# Reviewing a nanobody against a transposon-transfer assisting protein

The target was a transposon-transfer assisting protein from Bacillota, or possibly one domain of it: MMEFTHDEKILILIYQTGTRKDLIETLEQMKAQLDYDETELKEMSESLLLKLNRMSDKEFDGLCFYPDI

The starting binder was a nanobody of 119 residues, numbered sequentially along its chain: QVQLQESGGGLVQAGGSLRLSCAASGSFDSIRRMGWYRQAPGKLRELVAAILDVGIPLYADSVKGRFTISRDNAKNTVYLQMNSLKAEDTAVYYCNAFIREGSRYSEYWGQGTQVTVSS

In silico complex, binder last:
Amino acid sequence: MMEFTHDEKILILIYQTGTRKDLIETLEQMKAQLDYDETELKEMSESLLLKLNRMSDKEFDGLCFYPDI
Amino acid sequence: QVQLQESGGGLVQAGGSLRLSCAASGSFDSIRRMGWYRQAPGKLRELVAAILDVGIPLYADSVKGRFTISRDNAKNTVYLQMNSLKAEDTAVYYCNAFIREGSRYSEYWGQGTQVTVSS
């Protein structure tokens, strides 16, 4: 079972634009723009990307990331 | 800490326009996402529009083509231009932001601003 940390859930909420592949692409764009001193964000992003790449689109679409209510 | 201040709501006739503003103030490193949610009486809060730090705008299907989100990074302010307003756009509009504070990300909400569209 794939589990996300609190910080990883926040990254998903921030950068999700549609599909799993869209989220992966957006996270890679963000990671490429990180400053040298943003090592924690880089590590969290890499951890999240590994999890996203290992899950299917069906598993991703089953996650509940609609409006924060 | 961070505060979000909305402005620009009000009463407008159907077909009209409004421009909402939300300014972030306080001590923080960067804004990763900033945008607007809305909630009408008896309904769930829903995304209206957001803009990401990587420049990608997001819109709910119900507002695409009518609403435009933009951001002034120097002022830490997001704007929502709302054109061709309909009665169904009537709601309280809440500013929302995800902001970096050191190694942590925090979600912030404004107090909300009423938008009322009359026929």
């Amino acid at each position: 079972m794939m589990e996300f940390t609190h910080d990883e859930k926040i990254l998903i909420l921030i950068y999700q634009t549609g599909t799993r592949k869209d989220l992966i692409e957006t996270l890679e764009q963000m990671k490429a723009q990180l400053d040298y001193d943003e090592t924690e964000l880089k590590e969290m992003s890499e951890s999240l990307l590994l999890k996203l790449n290992r899950m299917s689109d069906k598993e991703f679409d089953g996650l509940c990331f609609y409006p924060d209510i | 800490q961070v505060q979000l201040q909305e402005s620009g709501g009000g009463l407008v006739q159907a077909g009209g326009s409004l421009r909402l503003s939300c300014a972030a103030s306080g001590s923080f490193d960067s804004i990763r996402r900033m945008g607007w949610y809305r909630q009408a009486p008896g309904k769930l809060r829903e995304l209206v529009a957001a803009i990401l730090d990587v420049g990608i705008p997001l819109y709910a299907d119900s507002v695409k083509g009518r609403f435009t989100i933009s951001r002034d990074n120097a002022k830490n302010t997001v704007y929502l231009q709302m054109n061709s307003l309909k009665a169904e756009d009537t709601a309280v509009y809440y500013c929302n932001a995800f902001i970096r504070e050191g190694s942590r990300y925090s979600e912030y909400w404004g107090q909300g601003t009423q938008v009322t569209v009359s026929s």

The site was mostly helical. It combined the target's hydrophobic I10, L11, L13, I14, M30, L41 and M44 with aromatic Y15, polar Q16, T17, T26 and Q29, and acidic E40. The nanobody approached it chiefly through its binding loops, CDR1, CDR2 and CDR3.

All structures and binding outcomes here were predicted by computer, not measured. Each mutant was made from, and compared with, the baseline, meaning the best design up to that point. Changes always refer to binder residues.

## 1. E101D

E101, in CDR3, made no lasting contact with the target. Shortening it to aspartate was expected to make little difference, and the baseline stood. D101 also stayed clear of the target, so the same charge on a shorter side chain probably altered little.

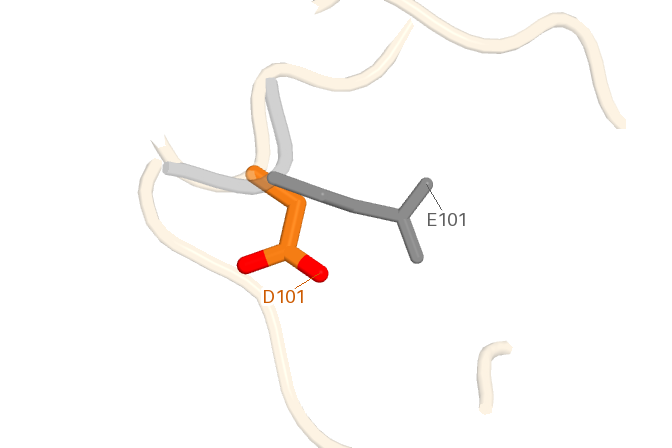
E101D, with the old side chain gray and the new one orange; target residues, otherwise blue, are too distant to be drawn. The close-ups each come from a single predicted structure, whose polar contacts are dashed; the text follows the consensus of the predictions, so the two can differ.

## 2. R104G

This change removed the side chain of R104, a CDR3 residue with no regular target partner. Predicted binding stayed about level, and arginine was retained. Glycine found no partner either, and binder F98 lost its contact with target I10 at no evident cost.

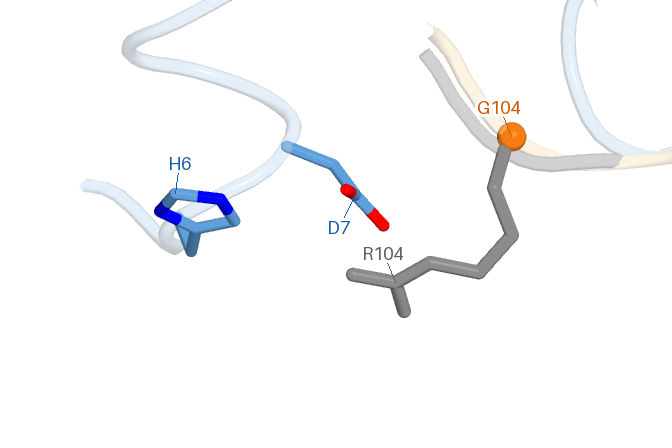
R104G beside target H6 and D7.

## 3. D53S

In CDR2, D53 lay against target Y15 and hydrogen-bonded to it. The serine mutant was expected to be a weaker binder and was dropped. It could not be placed reliably on the target. Serine can form hydrogen bonds, but may have lacked the reach or charge that suited aspartate to the tyrosine.

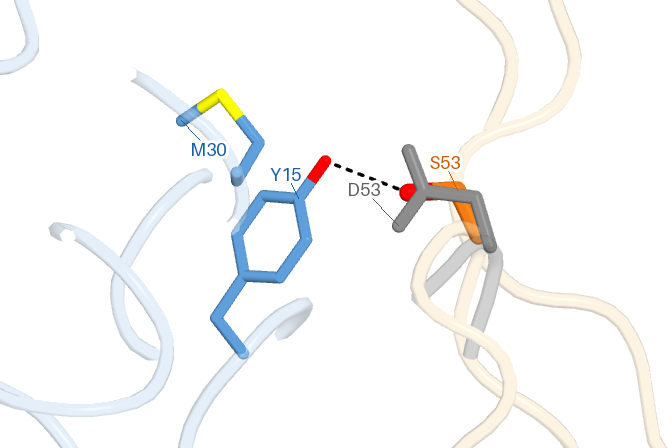
D53S with target Y15 and M30.

## 4. R32K/Y105F

R32 in CDR1 touched target I14 and formed a salt bridge with target E38, while Y105 in CDR3 rested on target I10, L41 and M44. Together, the changes were expected to help greatly, and this mutant became the baseline.

K32 still touched target I14, and F105 met target I10, L11, I14 and L41. The salt bridges from binder positions 32 and 100 to target E38 disappeared. Losing the hydroxyl may have let the ring settle better among hydrophobic side chains, but neither change was tried alone, so the credit belonged to the pair.

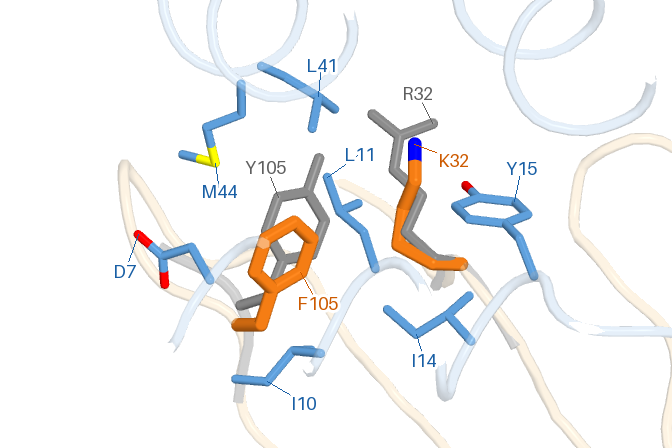
R32K/Y105F among target residues including I10, L11, I14, L41 and M44.

## 5. S106Y

S106 sat next to F105 in CDR3 without engaging the target. A tyrosine here was expected to hurt, so serine stayed. Y106 made no consistent contact, although binder R45 now reached target I69 and binder R100 reached target L41. These contacts did not explain the decline.

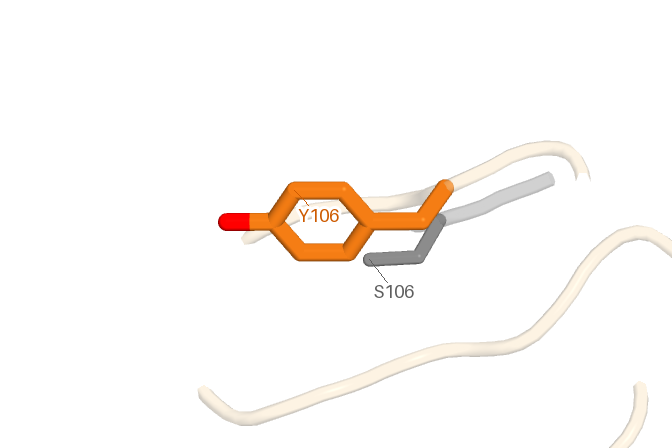
S106Y, with no target residue near enough to draw.

## 6. R33M

R33 in CDR1 hydrogen-bonded to the backbone of target L13 and I14 and leaned against I14. With methionine, the design was expected to be a much weaker binder and was discarded. No dependable bound arrangement emerged. Methionine offers a long nonpolar chain but cannot donate hydrogen bonds from it, which was the likely problem.

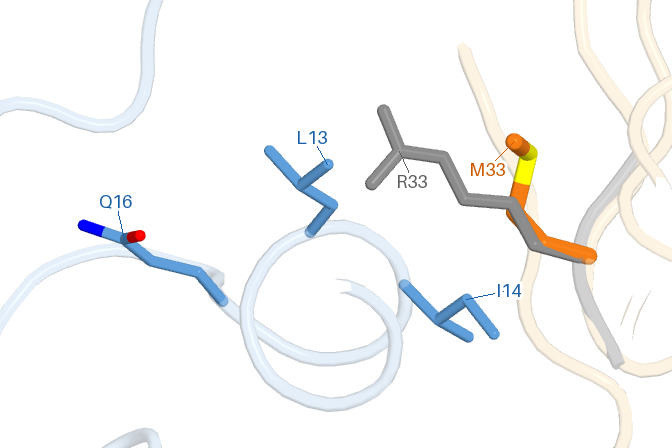
R33M laid onto the baseline pose, with target L13, I14 and Q16.

## 7. L52Y

The CDR2 residue L52 was in contact with target Y15. Exchanging it for tyrosine was expected to hurt badly, and leucine was kept. The mutant's position on the target was uncertain. A larger, rigid ring may not have fitted the space that leucine occupied.

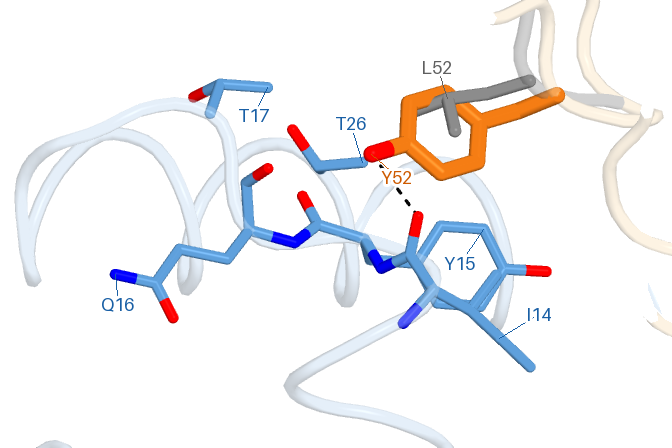
L52Y near target I14, Y15, Q16, T17 and T26.

## 8. I56Y/E107V

I56 in CDR2 lay against target T26, whereas E107 in CDR3 had no stable contact. This mutant was expected to be a far weaker binder and was set aside.

Y56 no longer held the target, and V107 only grazed target I10 and P67. Binder F98 gained target P67, and binder R100 gained target L41 and a salt bridge to target E38, without making up the loss. The missing packing at position 56 was a plausible cause, though the two changes could not be separated.

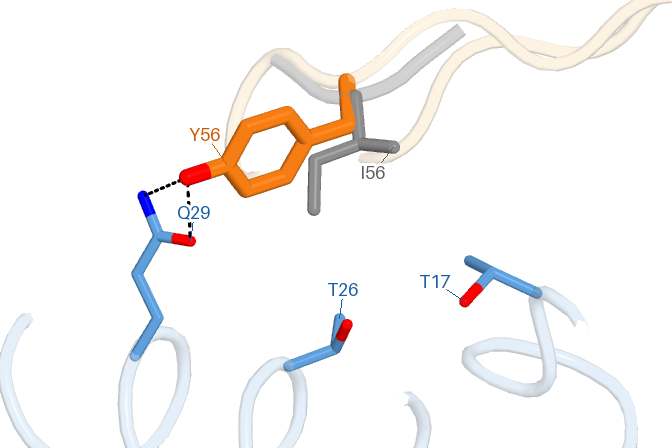
I56Y with target T17, T26 and Q29.

## 9. D53L/E107L

Leucine replaced both D53, the hydrogen-bond partner of target Y15, and the unengaged E107. The pair was expected to hurt severely, leaving the baseline unchanged. The complex was too uncertain to yield new contacts. Loss of the bond to Y15 would fit the D53S result, although E107L may have contributed.

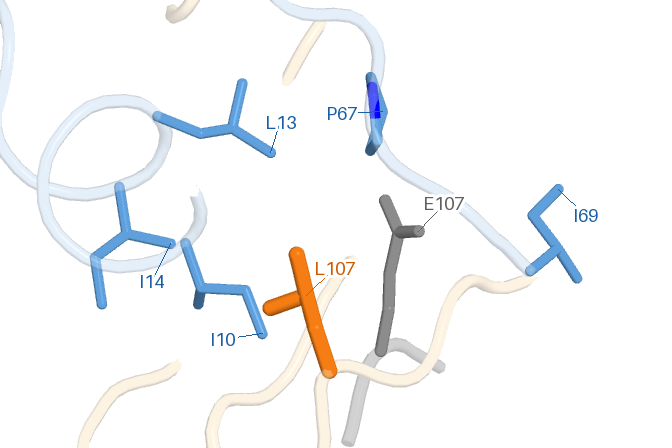
E107L with target I10, L13, I14, P67 and I69.

## 10. D29S

D29 belonged to CDR1 and had no persistent contact with the target. The serine mutant was expected to be a stronger binder, and D29S joined R32K/Y105F in the baseline.

S29 did not engage the target either. Elsewhere, binder S103 gained a hydrogen bond to target E40, and binder F105 traded target L41 for D7. Removing a negative charge may have eased repulsion from a target that is acidic overall, or the loops may have adjusted. Either effect would have been indirect.

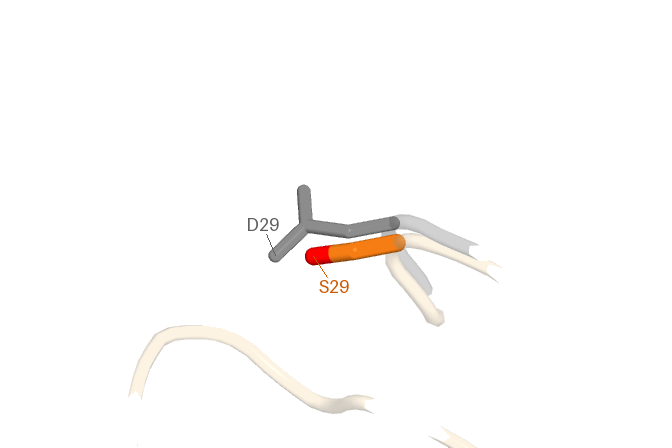
D29S, with no target residue within drawing distance.

## 11. R33M

Methionine was tried again on the updated baseline, where R33 still bonded to the backbone of target L13 and I14. Once more it was expected to hurt greatly and was rejected. No reliable complex resulted, suggesting that D29S had not relieved the dependence on arginine.

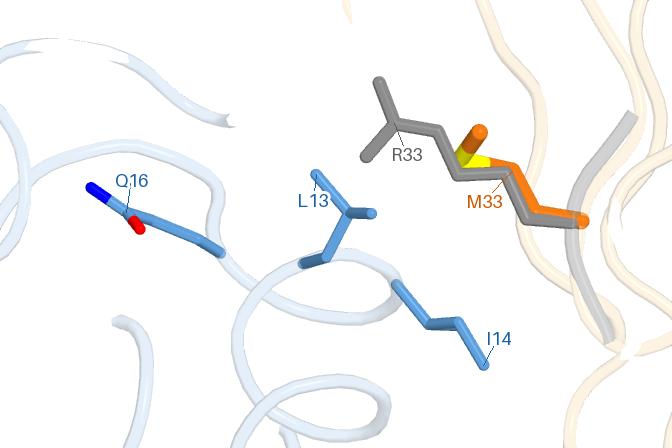
R33M superimposed on the baseline pose beside target L13, I14 and Q16.

## 12. L58P/F98G

L58 in CDR2 touched target T17, and F98 in CDR3 rested on target I14. A much weaker binder was expected from this pair, and neither change was kept.

P58 still met T17, but G98 scarcely reached I14, and the nanobody shifted. Despite some new contacts, binder K32, I56 and R100 lost their respective links to target I14, T26 and E40. Removing the ring probably left a hydrophobic gap, though proline's restricted backbone could also have been responsible.

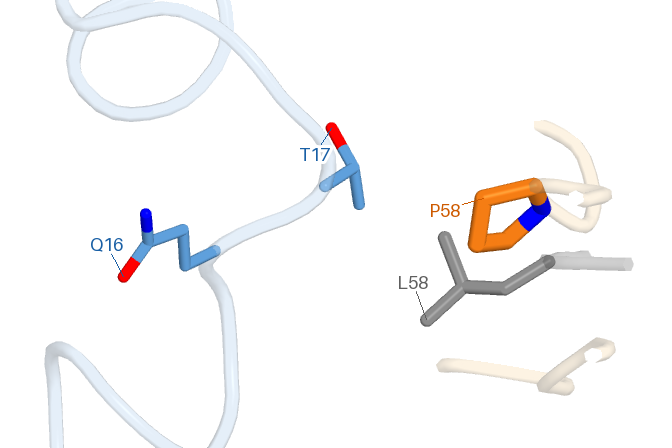
L58P next to target Q16 and T17.

## 13. R100S

In this baseline, R100 of CDR3 formed a salt bridge with target E40. Serine was expected to hurt, so arginine remained. S100 had no lasting target contact, binder S103 settled against target E40, and binder F105 left target D7. A short, neutral side chain presumably could not replace the charge pairing.

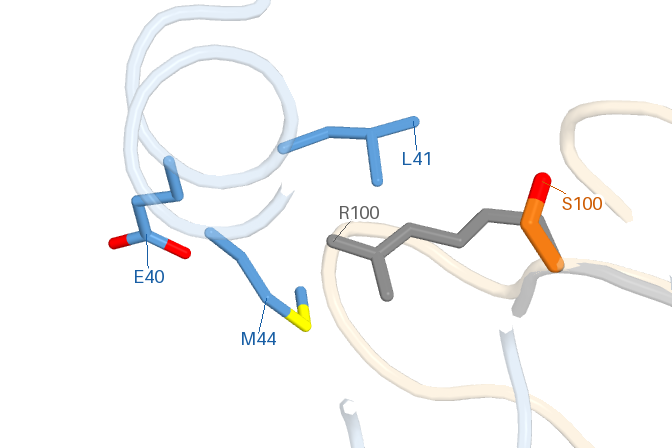
R100S with target E40, L41 and M44.

## 14. R33Y

Tyrosine took the place of R33, which had bonded to the target backbone at L13 and I14. The result was expected to be a far weaker binder and was not carried forward. Its binding geometry was unresolved. A hydroxyl on a stiff ring was apparently no substitute for arginine's flexible, charged donor group.

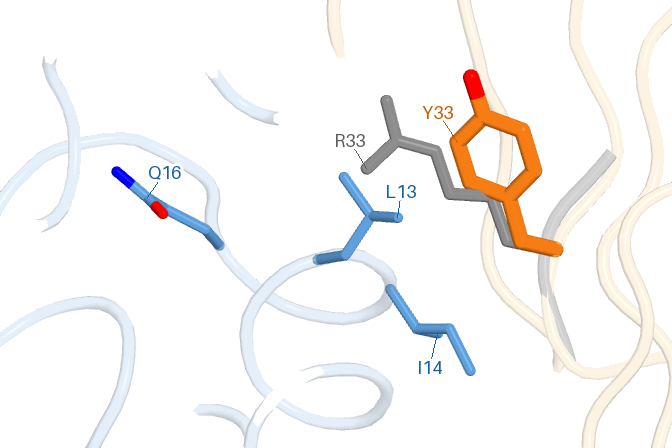
R33Y overlaid on the baseline pose, with target L13, I14 and Q16.

## 15. L58D

L58, the CDR2 neighbor of target T17, was changed to aspartate. This was expected to help, and L58D entered the baseline.

D58 kept the contact with T17, which binder L52 now touched too. Binder R33 lost its bond to target L13 but retained the one to I14, and binder F105 lost target D7. Aspartate may have suited this polar target loop better than leucine did. Because it added negative charge, overall charge alone could not explain both this gain and that of D29S.

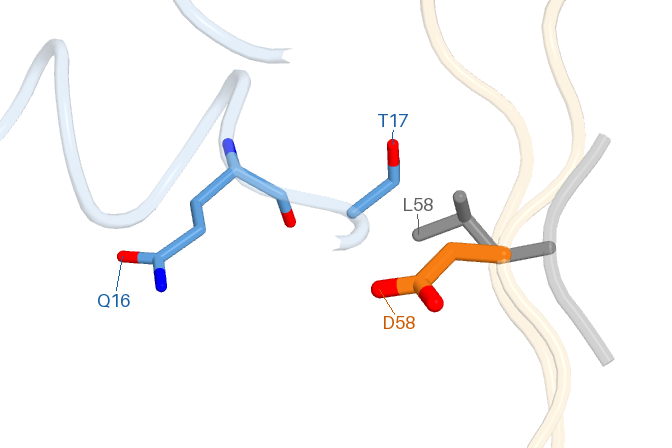
L58D beside target Q16 and T17.

## 16. R33W/S103N

R33 now touched target I14 and bonded to its backbone, while S103 in CDR3 only brushed target E40. Changing both was expected to hurt heavily, and the baseline held. The mutant had no trustworthy placement. Earlier results at position 33 made tryptophan the likelier cause, but S103N was never tested alone.

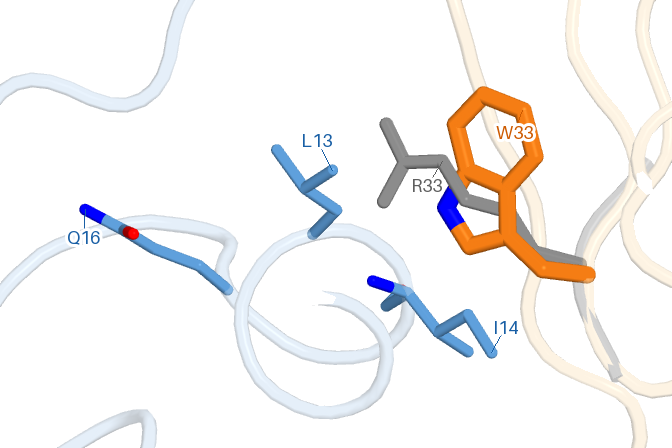
R33W laid onto the baseline pose near target L13, I14 and Q16.

## 17. G102S

G102 in CDR3 had no regular partner on the target. Serine was expected neither to help nor to hurt appreciably, and glycine stayed. S102 remained unengaged, and binder L52 lost its contact with target T17. The loop probably had room for a small side chain here.

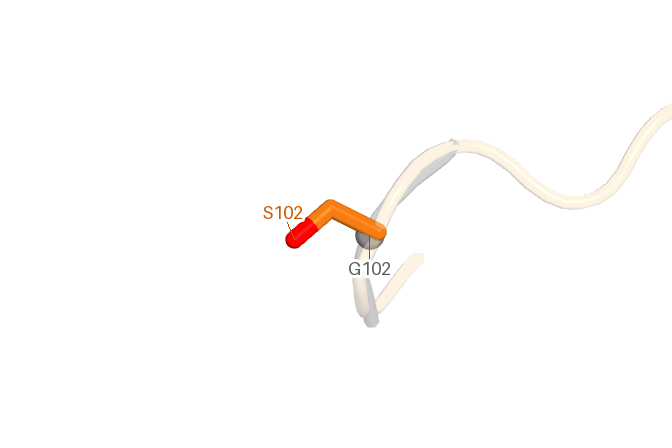
G102S, with no target residue close enough to show.

## 18. V54S

V54 in CDR2 nestled against target Q29 and M30, and its backbone hydrogen-bonded to Q29. The serine mutant was expected to be a much weaker binder and was dropped.

S54 lost these contacts and the nanobody moved, separating binder D53 from target Y15 and binder K32 from target I14. New bonds from binder R33 to the target backbone did not compensate. Valine's nonpolar branches seemed to help hold CDR2 in place.

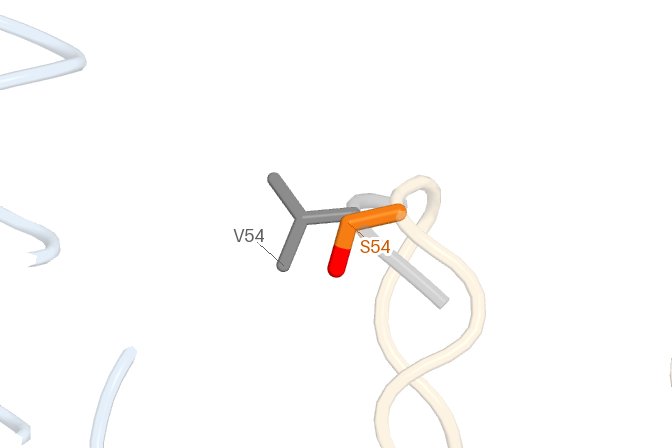
V54S, with the old binder laid onto the new pose and no target residue near enough to draw.

## 19. D53Y

Tyrosine replaced D53, which had touched and hydrogen-bonded to target Y15. The change was expected to hurt greatly and was not adopted. No credible bound structure emerged. With serine also unfavorable, the position probably needed aspartate's particular size and hydrogen-bonding group.

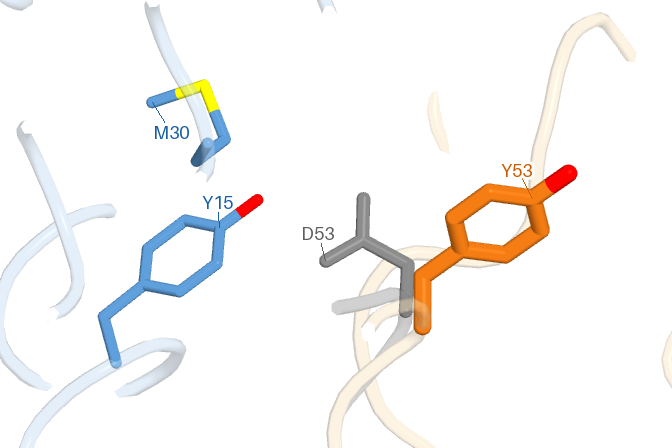
D53Y alongside target Y15 and M30.

## The final design and what the target wants

The best design carried D29S/R32K/L58D/Y105F. Its interface was modelled with confidence, and it was expected to be a far stronger binder than the starting nanobody.

Its sequence was: QVQLQESGGGLVQAGGSLRLSCAASGSFSSIKRMGWYRQAPGKLRELVAAILDVGIPDYADSVKGRFTISRDNAKNTVYLQMNSLKAEDTAVYYCNAFIREGSRFSEYWGQGTQVTVSS

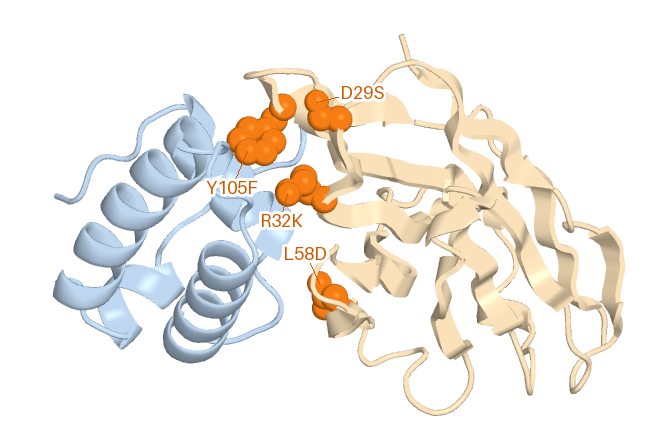
The final complex, with the target pale blue, the binder pale orange and side chains that differ from the start as orange spheres.

The predictions favored a binder built around target I14 and Y15. In CDR1, they favored arginine at 33, bonding to the backbone of target I14. In CDR2, they favored leucine at 52 and aspartate at 53 against target Y15, a compact nonpolar valine at 54 against target Q29 and M30, and aspartate over leucine at 58 beside target T17. In CDR3, they preferred arginine to serine at 100, opposite target E40. Away from direct contact, serine was preferred to aspartate at binder position 29.

Evidence from paired changes was less specific. It supported binder F98 and F105 over the hydrophobic patch around target I10 and I14, binder K32 beside target I14, and binder I56 against target T26.

The predictions argued against replacing binder R33 or D53, putting a bulky ring at 52 or 106, or making 54 polar. The changes tried at binder positions 101, 102 and 104 offered little. Extra contacts elsewhere did not rescue mutants that had lost their packing at the main site.